The target is a type II toxin-antitoxin system PemK/MazF family toxin from Chloroflexota.

Target sequence: MIGERNMAFQRGDVVLLPFPFSDLTTTKTRPAVVVSSDLYHDNRPDLLVAYVSSQLSQLREPTDHLLADWQAAGLLRPSFVRAKIATIEPTLVVHAVGTLSATDLEMVDQKLRSALGLTSPPLIDLIREMDFTEQSPAVVQTVAEQAVKAVTLFAQDDEMSVDLAHLRQLL

Starting nanobody (both chains are numbered sequentially): QLQLVESGGGLVQAGGSLRLSCTASGSTIVMGWFRQGPGKEREFVAVISVRSGVPYYVDSVKGRFTISRDNAKNTLYLQMNSLKSEDTAVYYCAAETPEDFEVYYWGKGTRVTVSS

Here is the predicted structure of the unmutated complex.
Amino acid sequence: MIGERNMAFQRGDVVLLPFPFSDLTTTKTRPAVVVSSDLYHDNRPDLLVAYVSSQLSQLREPTDHLLADWQAAGLLRPSFVRAKIATIEPTLVVHAVGTLSATDLEMVDQKLRSALGLTSPPLIDLIREMDFTEQSPAVVQTVAEQAVKAVTLFAQDDEMSVDLAHLRQLL
Amino acid sequence: QLQLVESGGGLVQAGGSLRLSCTASGSTIVMGWFRQGPGKEREFVAVISVRSGVPYYVDSVKGRFTISRDNAKNTLYLQMNSLKSEDTAVYYCAAETPEDFEVYYWGKGTRVTVSS
Repeated sequence: MIGERNMAFQRGDVVLLPFPFSDLTTTKTRPAVVVSSDLYHDNRPDLLVAYVSSQLSQLREPTDHLLADWQAAGLLRPSFVRAKIATIEPTLVVHAVGTLSATDLEMVDQKLRSALGLTSPPLIDLIREMDFTEQSPAVVQTVAEQAVKAVTLFAQDDEMSVDLAHLRQLL
Repeated sequence: QLQLVESGGGLVQAGGSLRLSCTASGSTIVMGWFRQGPGKEREFVAVISVRSGVPYYVDSVKGRFTISRDNAKNTLYLQMNSLKSEDTAVYYCAAETPEDFEVYYWGKGTRVTVSS
């Protein structure tokens, strides 16, 4: 059975979801931002969304992003994207009302990476400064293999792509 | 439960004017207008902060539409001038309440048809 592709929505789309999900006659919705990638949509029938809130007193700067262009995105008032991720069926989307600006989406990406612990570690800098002359070949190989593995997990960063090439030359 | 009731929609010739109204059954902190044209997604039109009274408009309606509010009547208005066929849509009132900052309340909509 071929998995369903979700081509109706793209990353950065601002969508309205029912609130509560059980009240199909209600005229109440909550806003959310599609954060699932095209790769995800090609392989899964659902969406990953991050919730939006206008309760600015609850904003936590390290993992939440205050939208600069919230009006153009179709939101009613100043709002932030919170690091609260949910999986939803696309049929639950009541309406799409806008799209985040490229700048806001880039910032949401940074905040989600921080919330999920997907930041680039300084591991390559540490390995570059290590003195391998006093270590056995097996230790050096093990450290290098673990460093490549770690960099590969975070290779979506252009800076990490350069570091990955350097690491591969050490092996 | 906040209820929003729109009125004032109708058929109008291009270049004409209409005034939409939306009465809220309770307290709001922000109110606005969205519209959904035939075969289109619902799109933002205008919003106003209840406290500050500062409005914001989508570019396509700037200079033609004016959003305003009568606090005593708890009523939101949209004055639509120089109407174009592209303005044909169902117009929806939307609001947030002081009690829930994560939920948008919606009216049932009022239809505006602009004929050429």

All structures and binding effects here come from computation, not measurement.

Round 1 tries glutamate in place of the binder's Tyr104, which sits against target Leu16, Pro31, Leu75 and Leu76 and hydrogen bonds with the backbones of Thr29 and Leu76. When you put this glutamate in, predicted affinity falls. No reliable pose emerges, but burying a charge among those nonpolar residues is probably costly.

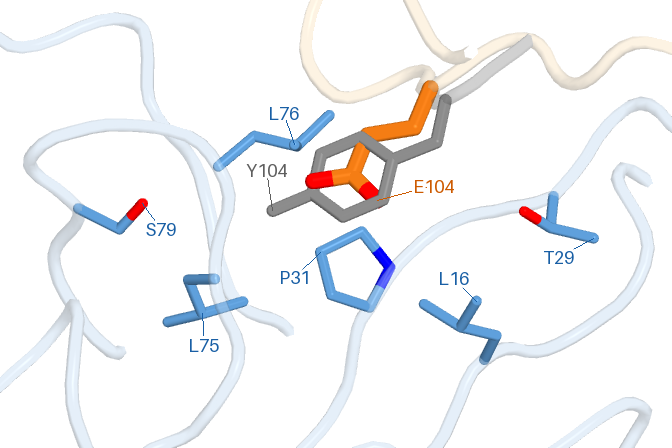
Glutamate (orange) in place of Tyr104 (gray), with target residues including Leu16, Pro31, Leu75 and Leu76 in blue. Dashes in these pictures mark polar contacts in a single prediction; the text follows the consensus of the predictions, so the two can differ.

Round 2 puts lysine in place of Glu102, which touches target Ser53 and forms a salt bridge with target Arg82. Under this substitution, modelled binding is worse. The lysine's placement is uncertain, though the charge reversal likely turns attraction to that arginine into repulsion.

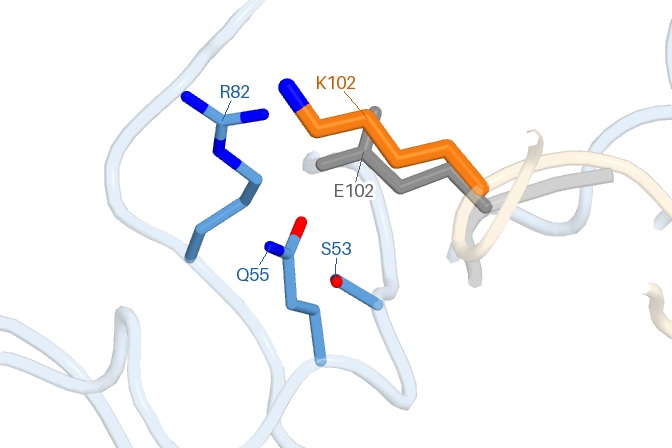
Lysine in place of Glu102, near target Ser53, Gln55 and Arg82.

Round 3 tests glutamate in place of Val103, which rests on target Phe19 and Lys28. Adding it should make binding weaker. There is no dependable structure to inspect, but a long, charged side chain may fit poorly where compact valine sits, even beside a lysine.

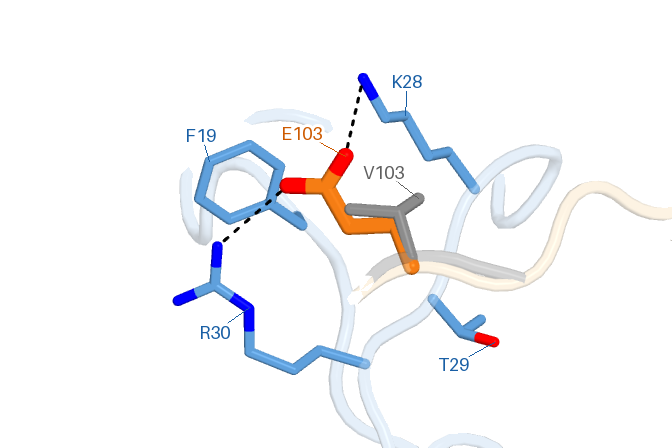
Glutamate in place of Val103, with target Phe19, Lys28, Thr29 and Arg30.

Round 4 puts glutamate in place of Tyr105, which lies against target Lys28. Basically, this pushes predicted binding downward. The new contacts are unresolved; my reading is that the ring's packing along the lysine is worth more than an opposite charge.

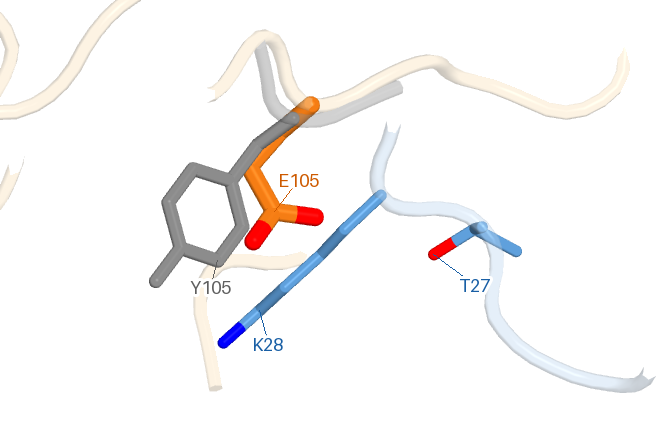
Glutamate in place of Tyr105, beside target Thr27 and Lys28.

Round 5 tries tryptophan in place of Val30, which contacts Leu76 and Arg77 in a target loop. With tryptophan there, computed affinity falls, so the start remains the best design so far. The complex has no clear arrangement, plausibly because the large ring lacks room.

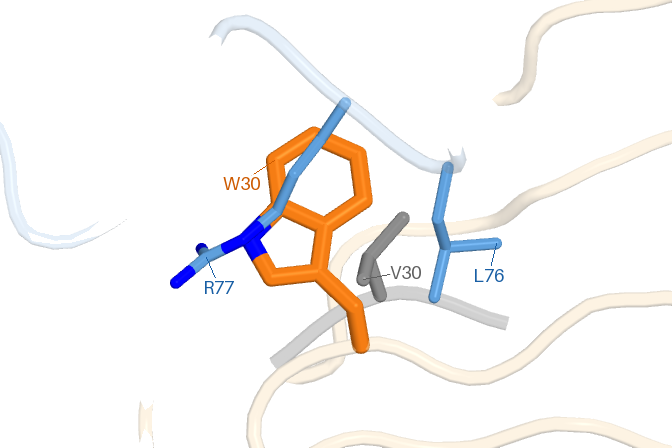
Tryptophan in place of Val30, next to target Leu76 and Arg77.

Round 6 puts threonine in place of Val103, the residue resting on target Phe19 and Lys28. Under this substitution, predicted binding is better, and it is carried forward. Threonine gives up Phe19, keeps Lys28 and hydrogen bonds to target Arg30. That arginine also gains a salt bridge with binder Asp100 and contact with binder Glu102, while binder Glu96 stops packing against target Arg77. Threonine probably works by keeping valine's branched shape while adding a hydroxyl.

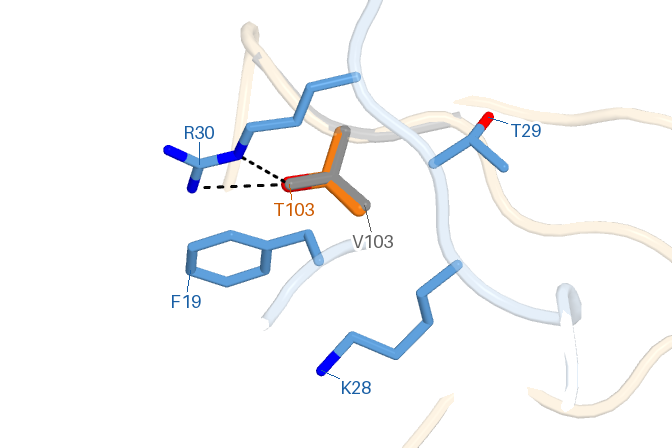
Threonine in place of Val103, with target Phe19, Lys28, Thr29 and Arg30.

Round 7 tests methionine in place of Ala94, which touches target Leu76. Adding methionine should make binding far weaker than in the best design so far. No trustworthy pose comes back. Several binder residues already surround that leucine, so crowding is the likely cause.

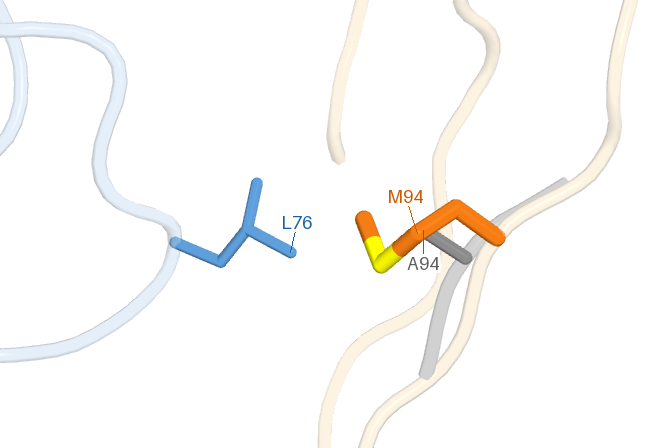
Methionine in place of Ala94, beside target Leu76.

Round 8 puts asparagine in place of Glu96, which hydrogen bonds to target Ser54 and forms a salt bridge with target Arg77. Basically, this pushes modelled binding sharply downward. The geometry is uncertain, but asparagine is a carbon shorter and may not reach the serine.

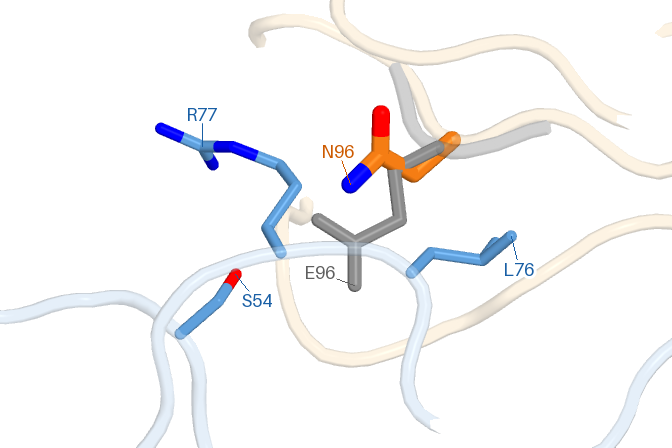
Asparagine in place of Glu96, overlaid on the earlier design's pose, with target Ser54, Leu76 and Arg77.

Round 9 tries tryptophan in place of Phe101, which leans on target Ser54 and Gln55 and hydrogen bonds to that serine through its backbone. When you put tryptophan here, expected affinity falls. The Gln55 contact and some hydrogen bonding survive, but the backbone-to-backbone bond and the packing against Ser54 go. The bigger ring may shift the binder's loop out of alignment.

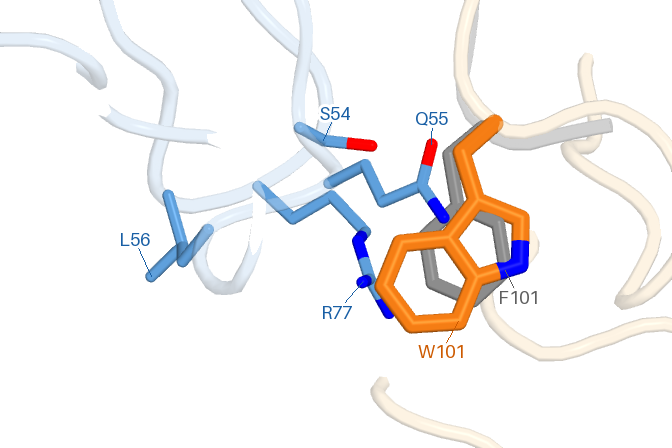
Tryptophan in place of Phe101, with target Ser54, Gln55, Leu56 and Arg77.

Round 10 puts glutamine in place of Tyr104, whose ring nestles among target Leu16, Pro31, Leu75 and Leu76. Under glutamine, computed binding is far worse, with no settled pose. Since glutamine is neutral, the trouble at this position seems to go beyond charge to the loss of the tyrosine ring.

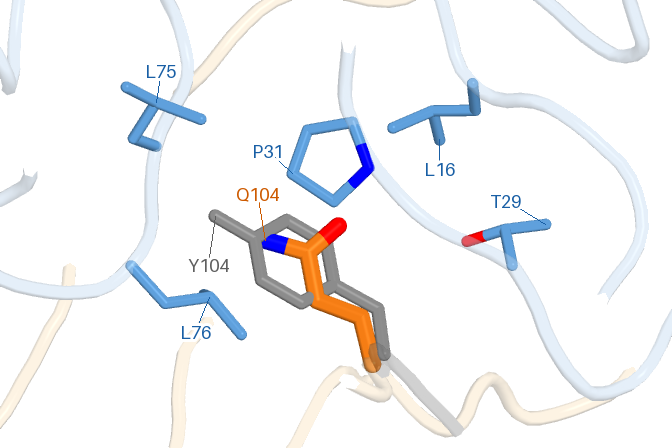
Glutamine in place of Tyr104, among target Leu16, Thr29, Pro31, Leu75 and Leu76.

Round 11 tests tyrosine in place of Phe101, the partner of target Ser54 and Gln55. Adding that hydroxyl should make binding much weaker. The variant cannot be placed reliably. The site may be intolerant of additions to the ring, though the contacts don't explain why tyrosine fares worse than tryptophan.

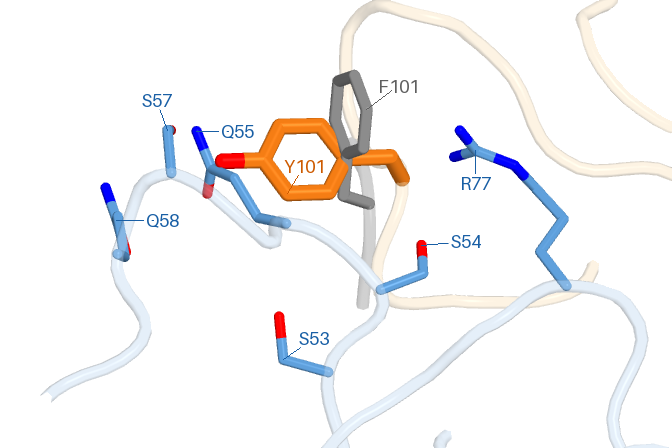
Tyrosine in place of Phe101, overlaid on the earlier design's pose, with target residues including Ser54, Gln55 and Arg77.

Round 12 puts glutamate in place of Ser49, which has no consistent contact with the target. Basically, this pushes predicted binding upward, and it joins Thr103 in the best design so far. The glutamate forms a salt bridge with target Arg77, apparently having the reach and charge that serine lacks.

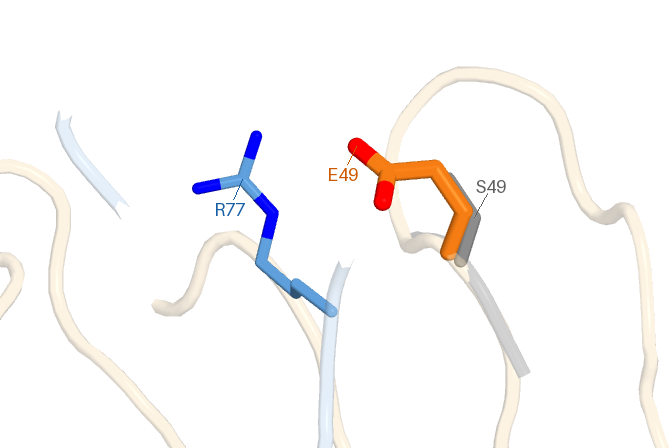
Glutamate in place of Ser49, with target Arg77.

Round 13 tries arginine in place of Val30, which sits against target Leu76 and Arg77. When you put arginine in, modelled affinity falls steeply. Its contacts can't be read with confidence. As with tryptophan, bulk is a likely problem, perhaps compounded by a positive charge next to the target's arginine.

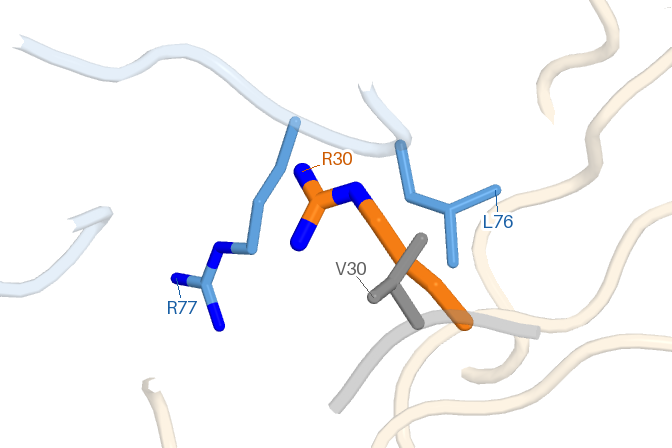
Arginine in place of Val30, next to target Leu76 and Arg77.

Round 14 returns to glutamate in place of Tyr104, now with Thr103 and Glu49 in the binder. The tyrosine still covers target Leu16, Pro31, Leu75 and Leu76. Under this substitution, predicted binding is far worse, again without a convincing pose. The added polar contacts elsewhere apparently cannot make up for the ring.

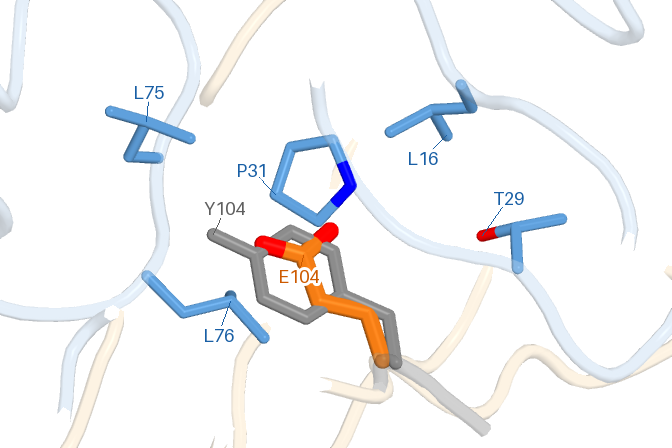
Glutamate in place of Tyr104, among target Leu16, Thr29, Pro31, Leu75 and Leu76.

Round 15 puts glutamine in place of Glu96, which bonds to target Ser54 and pairs with target Arg77. Adding glutamine should make binding tighter, and it is kept. The hydrogen bond stays while the salt bridge goes. Set beside asparagine, this suggests that length matters more than charge here. Binder Glu49 may also make a second acid near that arginine redundant, although glutamine is not tested without it.

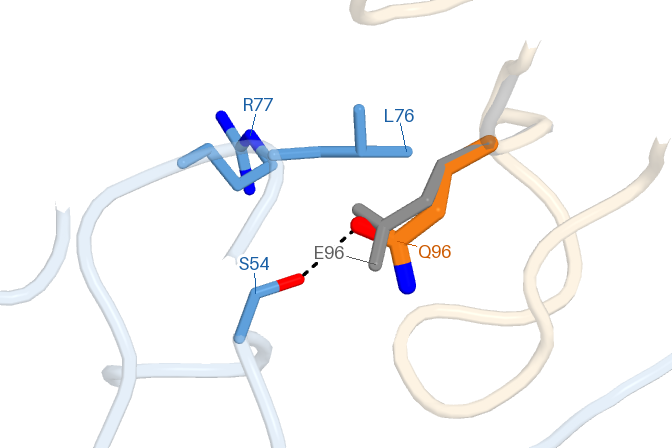
Glutamine in place of Glu96, with target Ser54, Leu76 and Arg77.

Round 16 tests leucine in place of Tyr56, which touches Trp70 and Gln71 on a target helix. Basically, this moves computed binding almost nowhere, so tyrosine stays. Leucine keeps only Trp70, but binder Phe44 picks up Gln71, and binder Glu41 touches target Ala96 and hydrogen bonds to its backbone. Those gains may offset the loss.

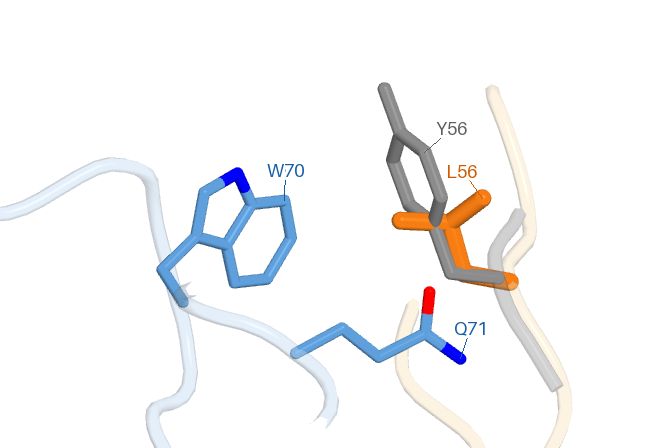
Leucine in place of Tyr56, beside target Trp70 and Gln71.

Round 17 puts arginine in place of Tyr105, the ring lying along target Lys28. With arginine there, predicted affinity falls a long way. It still touches the lysine, bringing like charges together, which is the probable penalty. Binder Asp100 switches its salt bridge from target Arg30 to Lys28, and binder Glu102 and Gln1 lose contact with those two residues, respectively. Binder Thr103 regains target Phe19, seemingly to little avail.

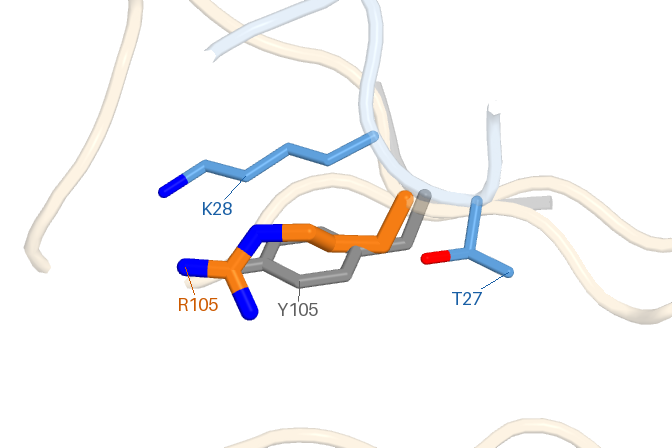
Arginine in place of Tyr105, beside target Thr27 and Lys28.

The best design of the series has glutamate in place of Ser49, glutamine in place of Glu96 and threonine in place of Val103. It is predicted to bind far better than the start, with moderate confidence in the modelled interface.

Final sequence: QLQLVESGGGLVQAGGSLRLSCTASGSTIVMGWFRQGPGKEREFVAVIEVRSGVPYYVDSVKGRFTISRDNAKNTLYLQMNSLKSEDTAVYYCAAQTPEDFETYYWGKGTRVTVSS

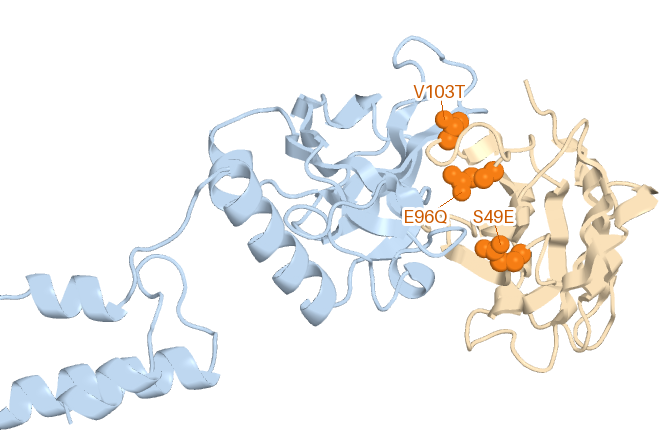
The final complex, with the target pale blue, the binder pale orange, and binder Glu49, Gln96 and Thr103 as orange spheres.

For this target, the predictions favor keeping binder Tyr104 in the nonpolar patch of target Leu16, Pro31, Leu75 and Leu76. Its backbone and that of binder Trp106, which is not varied, pair with target Thr29 and Thr27, respectively. Small side chains are preferred at binder positions 30 and 94, against target Leu76, while Phe101 and Tyr105 outrank the replacements tried. Binder position 56 takes tyrosine or leucine about equally well.

Around that core, the predictions favor well-placed partners for the target's polar residues: an acid at binder 49 for Arg77, an acid at 102 for Arg82 and Arg30, a compact hydroxyl at 103 for Arg30, and glutamine's reach at 96 for Ser54. On the binder, they argue against positive charges at 30, 102 and 105, extra bulk at 30, 94 and 101, a shorter side chain at 96, and glutamate anywhere from 103 to 105, however basic the nearby target surface looks.